Side-chain swaps in a minibinder against a two-component response regulator

The target was a two-component response regulator transcriptional regulatory protein, possibly just one domain of it: MARIVLIEDSPTDRAVFTQWLRRAGHEVLEADNAEDGLQLVRDQVPQLVLMDVVLPGMSGFQATRAMARDAAIKHIPVIIVSTKAMETDKAWGLRQGAADYIVKPPREDELIARINELVA

The starting binder was a 68-residue helical miniprotein: PPKVTKEQLEAIKSLFEAGAFGSVDEILEAIEFFKVKPEVLERAKEIAAEIDSVEIMIKIIEYMESEQ

Folding the sequences together gives this model.
């Protein structure tokens, strides 16, 4: 069991991912924008962050970079989950500090397995 | 011969459209990360020296298009 912050502005995707995470035994804290999500991360210090890229305001790329620059939270692994599917999008996301990059739509078993490896 | 590959240009444009760059320095970092030729990077830095804005990022992309 891990505490996970999910930063996702799509209500459909947020509901699906939250259901999968809770079914896997995880606690989920949701945000629909990066600014609120980063505040949750600072306040709650989760074991993992799921980060969408295309968000209102600050992008998931910028938010991932902001986490990597914050000594208090840079240890927390970020998995980017995004419709941006180019290998160069993935390379840049990892360059920003993400531990993994998954192109939407993920499979439930794939997403949970990657999370469990990082929080183990 | 092209100084900027199609792949390099598409990478920068894709990231710009996704809001990846919070400053001109970040687009310059990406240009270097994707191995764009040093002469293109140096010209992009000259363009950037004027103003730090989305407008300048667009000018850098337009310059890269002209070198394709």
């Amino acid at each position: 069991m891990a505490r996970i912050v999910l930063i996702e502005d799509s209500p459909t995707d947020r509901a699906v991912f939250t259901q999968w995470l809770r079914r896997a035994g995880h606690e989920v804290l949701e945000a629909d924008n990066a600014e609120d999500g980063l505040q949750l991360v600072r306040d709650q210090v989760p074991q993992l962050v799921l980060m969408d890229v295309v968000l209102p305001g600050m992008s998931g790329f910028q938010a991932t970079r902001a986490m990597a620059r914050d000594a208090a939270i840079k240890h927390i692994p970020v998995i980017i989950v995004s419709t941006k599917a180019m290998e160069t999008d993935k390379a840049w996301g990892l360059r920003q500090g993400a531990a993994d990059y998954i192109v939407k739509p993920p499979r439930e078993d794939e997403l949970i397995a990657r999370i469990n490896e990082l929080v183990a | 011969p092209p100084k900027v590959t199609k792949e390099q240009l598409e990478a920068i444009k894709s990231l710009f459209e996704a809001g990846a760059f919070g400053s001109v320095d970040e687009i310059l970092e990406a240009i270097e990360f994707f191995k764009v030729k040093p002469e293109v990077l140096e010209r992009a830095k000259e363009i950037a020296a004027e103003i730090d804005s989305v407008e300048i990022m667009i000018k850098i992309i337009e310059y890269m298009e002209s070198e394709q």

The site centred on the target's aromatic Phe61 and Trp92, with Thr88 and Ala91 alongside and the charged Arg65, Lys84, Asp89 and Arg95 around them. The binder covered it with helix 1, helix 2 and the connecting loop. Every structure and binding outcome here was computed, and nothing was measured. Each variant was made from the best design so far, called the parent.

1. Ala18→Val changed a binder helix 1 residue that rested against target Phe61 and Lys84. With this swap in the binder, predicted affinity held, and the parent stayed. Valine also reached target Val53, but binder Ser14 lost its backbone hydrogen bond to Lys84, so the two effects may have cancelled.

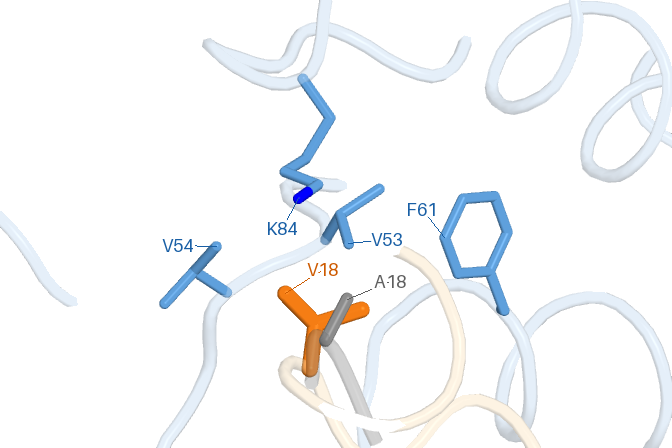
Ala18→Val beside target Val53, Val54, Phe61 and Lys84, with the old side chain gray, the new one orange and target residues blue. The close-ups each come from a single predicted structure, whose polar contacts are dashed; only those that persist from model to model count as bonds in the text.

2. Ser66→Glu altered a helix 4 residue that had no lasting contact with the target. Predicted affinity stayed about the same, and the swap was not kept. Glutamate found no partner on the target either, which probably explains why the added charge mattered so little.

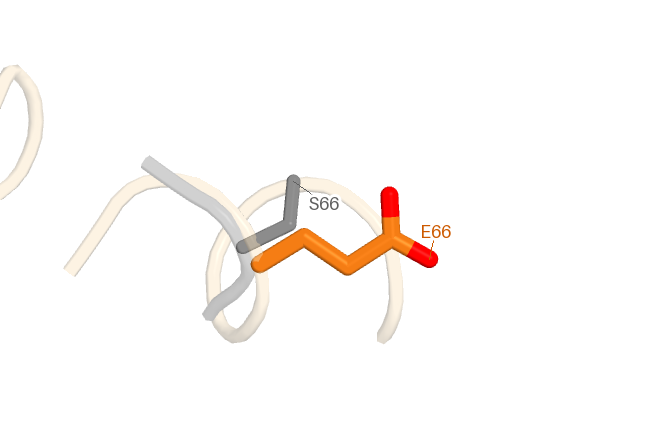
Ser66→Glu, with no target residue near enough to draw.

3. Phe34→His replaced a helix 2 ring that lay against target Thr88 and Trp92. The swap impaired predicted binding and was dropped. The binder could no longer be placed reliably. Histidine is smaller and more polar than phenylalanine, and plausibly made a poorer cover for the tryptophan and the threonine methyl group.

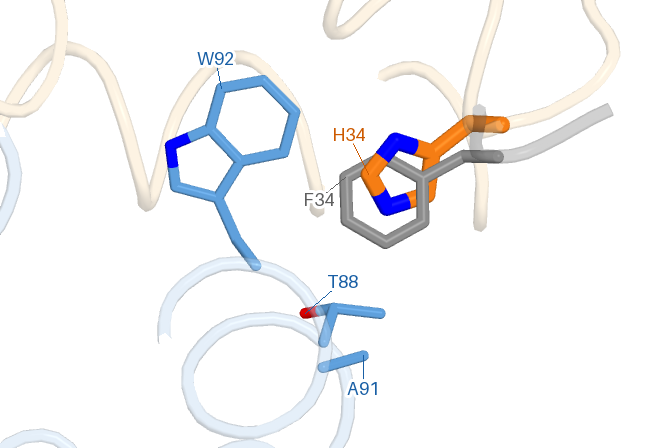
Phe34→His with target Thr88, Ala91 and Trp92.

4. Ala11→Leu, Ala20→Val and Glu26→Ile came together. In the parent, Ala11 touched target Thr88, Ala20 in the loop touched Phe61, and Glu26 formed a salt bridge with Arg65. The outcome was a large loss of predicted binding, so the parent stood. No dependable complex emerged. Crowding at either alanine or loss of the charge pair could have been responsible.

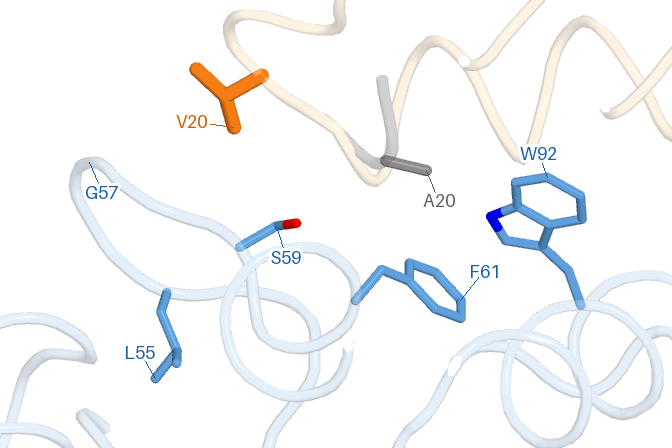
Ala20→Val, laid onto the parent's pose, near target Gly57, Ser59, Phe61 and Trp92.

5. Phe21→Ile, Glu26→Lys and Glu29→Lys changed the loop and helix 2. Binder Phe21 and Glu29 had leaned on target Trp92, both glutamates had paired with Arg65, and Glu29 also with Arg95. Binding was expected to be far weaker than the parent's, and the variant was discarded. Its placement was uncertain. Lysines facing arginines suggest repulsion, though no single swap was isolated.

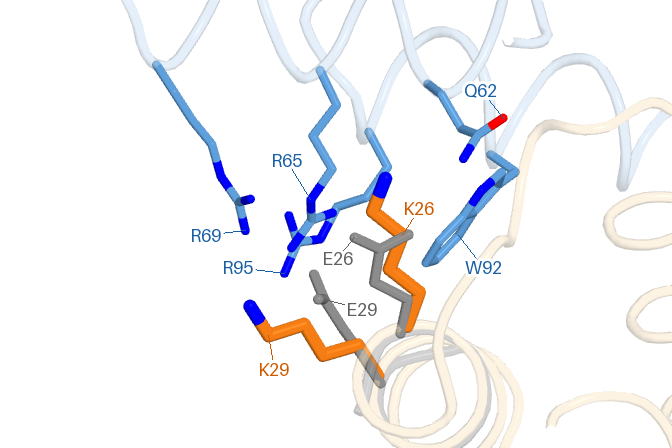
Glu26→Lys and Glu29→Lys, laid onto the parent's pose, with target Arg65, Arg69, Trp92 and Arg95.

6. Ser14→Gln, Ala20→Phe and Phe33→Gln spanned the interface. Ser14 had hydrogen-bonded to target Lys84 and Asp89, Ala20 had met Phe61, and Phe33 had covered Ala91, Trp92 and Arg95. With these in the binder, predicted affinity fell sharply, and none was kept. There was no trustworthy bound arrangement to inspect. Disturbed hydrogen bonds, extra loop bulk and a missing aromatic ring were all possible causes.

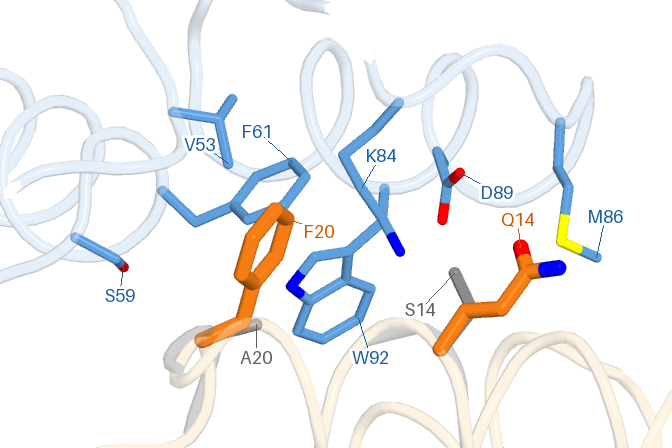
Ala20→Phe and Ser14→Gln, laid onto the parent's pose, with target Phe61, Lys84, Asp89 and Trp92.

7. Glu10→Asp, Leu15→Tyr and Phe33→Leu were combined. Glu10 had only grazed target Met86, whereas Leu15 had contacted both Phe61 and Trp92, and Phe33 had lain over Ala91, Trp92 and Arg95. Predicted affinity went far down, leaving the parent in place. The variant had no well-defined position on the target. Tyrosine may have been too large and polar for the leucine's place, and the smaller residue at 33 may have added to the cost.

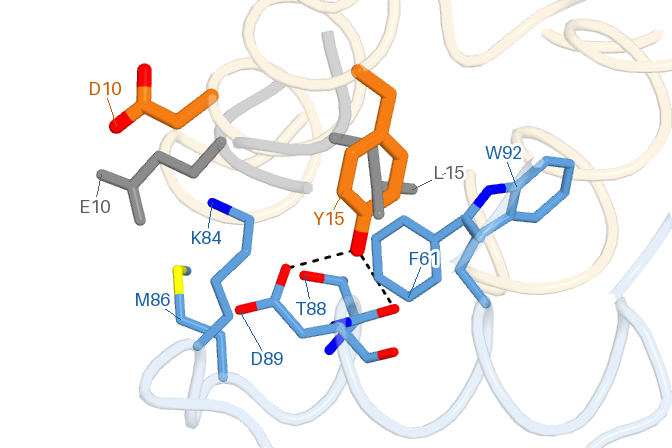
Leu15→Tyr and Glu10→Asp with target Phe61, Met86, Asp89 and Trp92.

8. Glu7→Asp and Ala18→Asp both fell in helix 1, where Glu7 had brushed target Thr88 and Ala18 had sat against Phe61 and Lys84. The pair weakened modelled binding and was dropped. No reliable complex was found. One reading is that a carboxylate beside Phe61 cost more in lost hydration than Lys84 could repay, although the swap at 7 cannot be excluded.

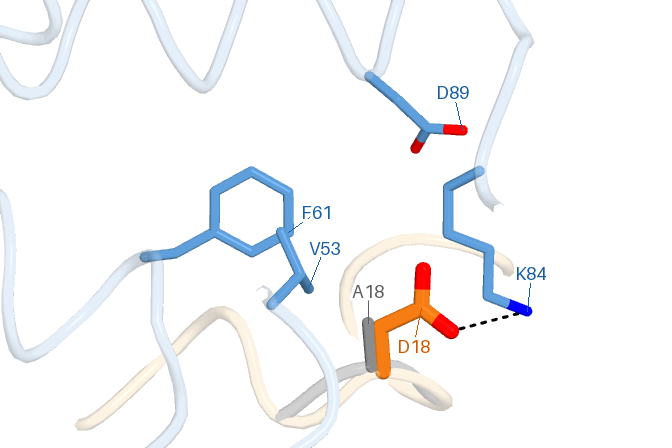
Ala18→Asp with target Val53, Phe61, Lys84 and Asp89.

9. Phe21→Thr replaced the loop residue that leaned on target Trp92. The outcome was no real change in predicted binding, and the parent remained. Thr21 made a backbone hydrogen bond to target Gln62, binder Glu26 also engaged Gln62, and the Ala20 backbone bonded to that of target Gly57. These contacts may have offset what went missing, including the binder's Gly19 bond to Ser59, Ala20 contact with Phe61 and Glu26 salt bridge to Arg65.

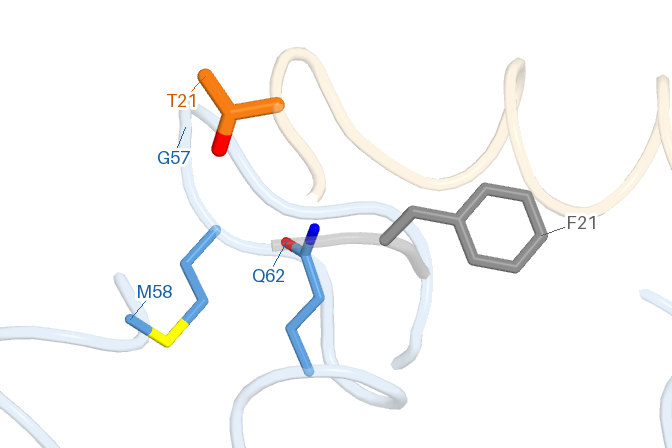
Phe21→Thr, with the old binder laid onto the new pose, near target Gly57, Met58 and Gln62.

10. Ala48→Gly removed a methyl group from helix 3, at a position without steady target contact. Binding was expected to be far stronger than the parent's, and this variant became the new parent. Glycine made no contact either, and binder Phe34 lost its packing against target Trp92. The contacts do not explain the gain.

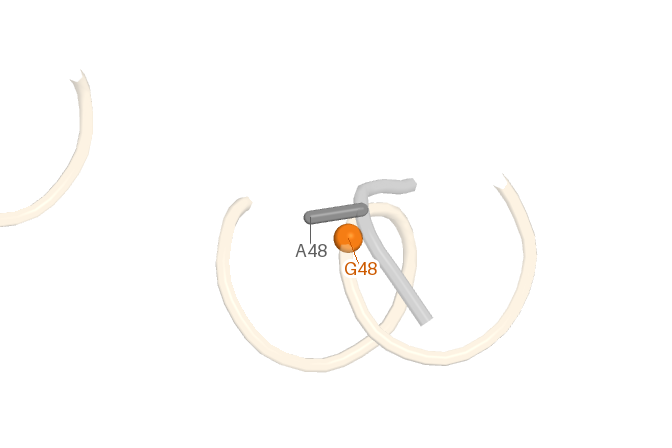
Ala48→Gly, with no target residue within drawing range.

11. Ala18→Val, Lys37→Ser and Ile51→Gly went into the Gly48 parent. Ala18 had touched target Phe61 and Lys84, while the other two sat in loops off the interface. With the three swaps in, predicted affinity rose, and all were carried forward. Val18 again added target Val53 while binder Ser14 lost its backbone bond to Lys84. Since valine alone had been neutral in variant 1, the gain may have depended on the loop swaps or the new background.

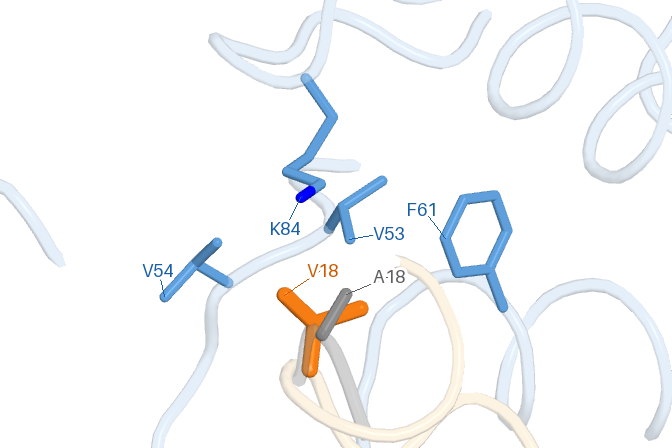
Ala18→Val with target Val53, Val54, Phe61 and Lys84.

12. Leu15→Tyr and Glu29→Tyr introduced two phenol rings. Leu15 had packed against target Phe61 and Trp92, and Glu29 had paired with Arg65 while touching Trp92. Predicted affinity dropped steeply, and the parent was retained. The binder's placement became unreliable, as it had with Tyr15 in variant 7. That suggests crowding at 15, but the removed salt bridge was another candidate.

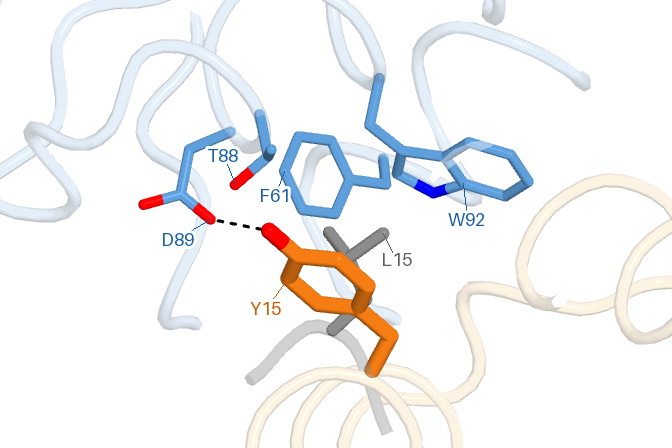
Leu15→Tyr with target Phe61, Thr88, Asp89 and Trp92.

13. Ser14→Asp put a charge where serine had hydrogen-bonded to target Lys84 and Asp89. It impaired predicted binding and was not kept. Aspartate gained a salt bridge with Lys84 and contact with Met86, but sat close to the target's Asp89. Repulsion between the two acids probably outweighed the new pairing.

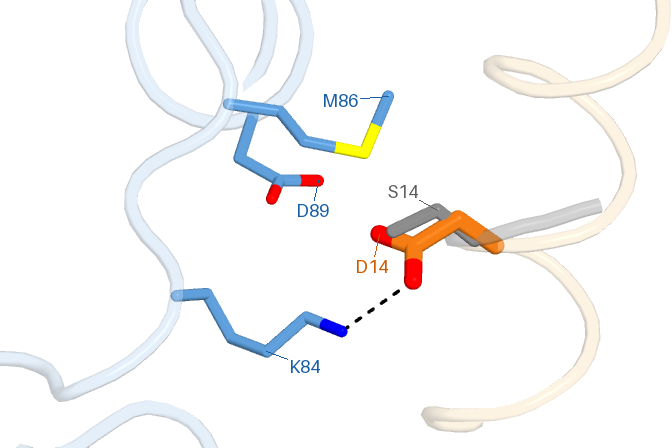
Ser14→Asp with target Lys84, Met86 and Asp89.

14. Val36→Phe in a loop and Ile56→Thr in helix 4 changed residues with no persistent target contact. The outcome was a gain in predicted binding, making this the parent. Neither new side chain engaged the target, but binder Phe34 regained its contact with target Trp92. A small internal repacking may have helped, though neither swap can be credited alone.

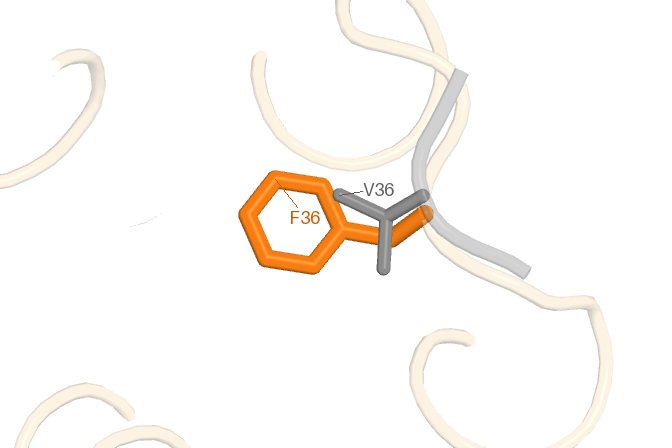
Val36→Phe, with no target residue close enough to show.

15. Ala20→Tyr enlarged the loop residue resting on target Phe61. Binding was expected to be far weaker than the parent's, so alanine stayed. No convincing complex was obtained. The loop probably lay too close to the target for a large side chain, which would also fit the variants that carried valine or phenylalanine here.

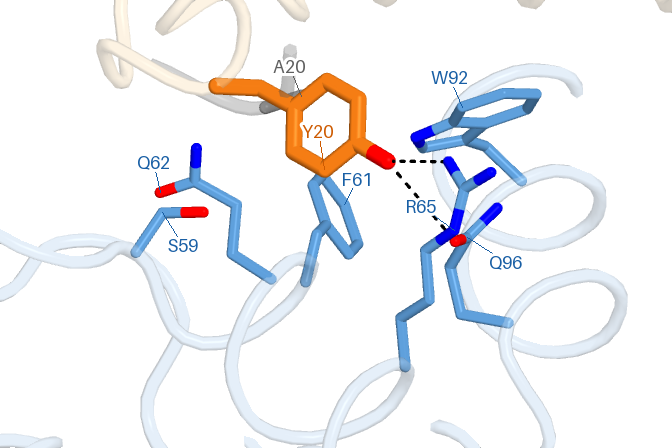
Ala20→Tyr with target Ser59, Phe61, Gln62, Arg65 and Trp92.

16. Glu10→Pro changed a helix 1 residue that only skimmed target Met86. With proline in the binder, predicted affinity fell, and the swap was dropped. The marginal contact persisted, so the interface offered no explanation. Proline lacks the backbone amide hydrogen that a helix uses, and may have unsettled helix 1.

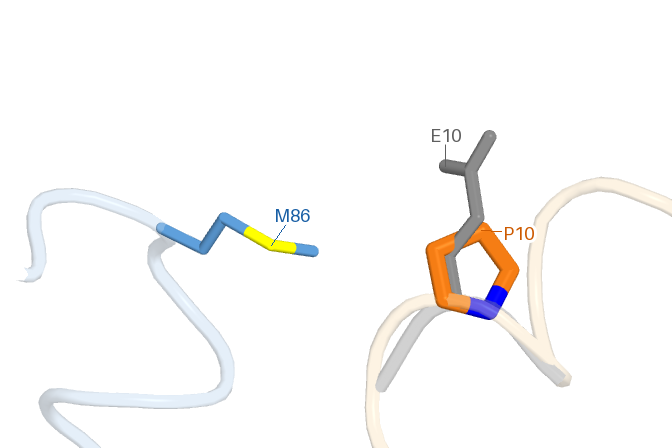
Glu10→Pro beside target Met86.

17. Ala11→Leu and Glu29→Gln were paired. Ala11 had sat against target Thr88, and Glu29 had bridged Arg65 and Arg95 while touching Trp92. Predicted affinity went down a long way, and the parent stood. The bound geometry was uncertain. Glutamine cannot form those salt bridges, and leucine may have crowded Thr88, so either could have contributed.

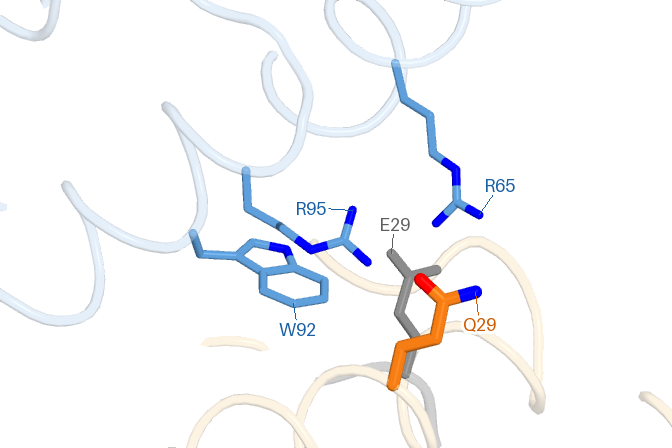
Glu29→Gln with target Arg65, Trp92 and Arg95.

18. Val18→Glu, Glu26→Tyr and Phe33→Asn altered both contact helices. Val18 had met target Val53, Phe61 and Lys84, Glu26 had paired with Arg65, and Phe33 had covered Ala91, Trp92 and Arg95. The set severely impaired modelled binding and was discarded. The binder shifted, leaving Glu18 and Tyr26 with glancing contacts and Asn33 with none that lasted. Its Ser14, Glu29 and Phe34 also let go of target Lys84, Arg95 and Thr88, respectively. Losing nonpolar packing and a charge pair together probably undid the original fit.

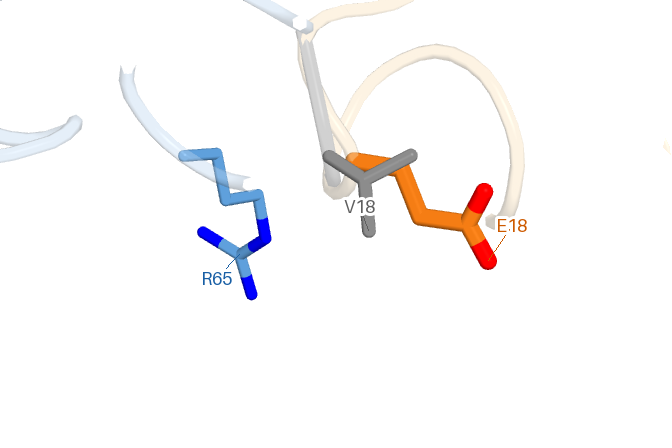
Val18→Glu, with the old binder laid onto the new pose, near target Arg65.

19. Ala11→Asp and Phe34→Leu changed two residues that touched target Thr88, with Phe34 also reaching Trp92. The outcome was a large loss of predicted binding, and neither was kept. Asp11 added a hydrogen bond to Thr88 and binder Leu15 gained contact there, while Leu34 kept Thr88 but missed Trp92. That missing contact had been tolerated in variant 10, so partial burial of the new charge or removal of the ring itself may have mattered more.

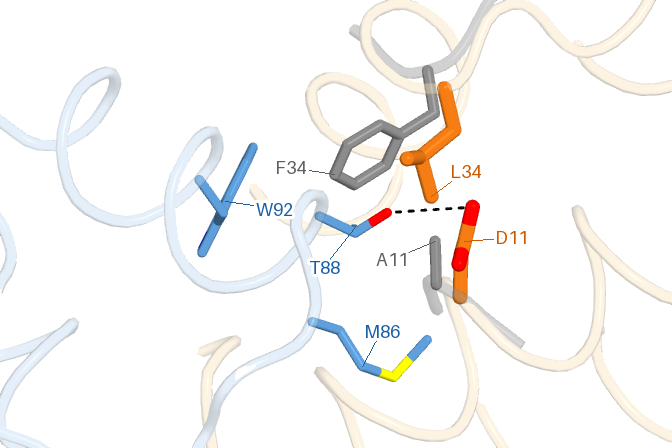
Ala11→Asp and Phe34→Leu with target Met86, Thr88 and Trp92.

The best design was variant 14, predicted to bind far better than the start and modelled with a confident interface. It carried Ala18→Val, Val36→Phe, Lys37→Ser, Ala48→Gly, Ile51→Gly and Ile56→Thr.

Its sequence was: PPKVTKEQLEAIKSLFEVGAFGSVDEILEAIEFFKFSPEVLERAKEIGAEGDSVETMIKIIEYMESEQ

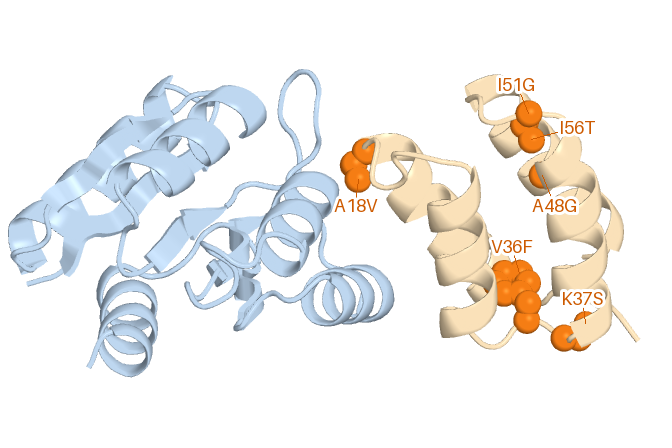
The final complex, with the target pale blue, the binder pale orange and side chains that differ from the start as orange spheres.

The predictions favored a nonpolar cover for target Phe61 and Trp92: leucine at binder position 15, alanine or valine at 18, alanine at 30 and phenylalanines at 33 and 34. They favored a small residue at 20 and probably at 11, although 11 was never changed alone. Position 21 accepted threonine with rearranged contacts. Around that core, the preferred design had glutamates at 26 and 29 facing target Arg65, with 29 also reaching Arg95, and a neutral serine at 14 between target Lys84 and Asp89. Binder Glu17 also paired with Lys84 in the final model.

Single swaps argued against bulk at 20, an acid at 14, histidine at 34 and proline at 10. Combined swaps argued, less directly, against tyrosine at 15, acids at 11 or 18, replacing Phe33, and removing or reversing the charges at 26 and 29. Every predicted gain included swaps away from the interface, so the results favored preserving the chemistry of the contact face while varying the scaffold behind it.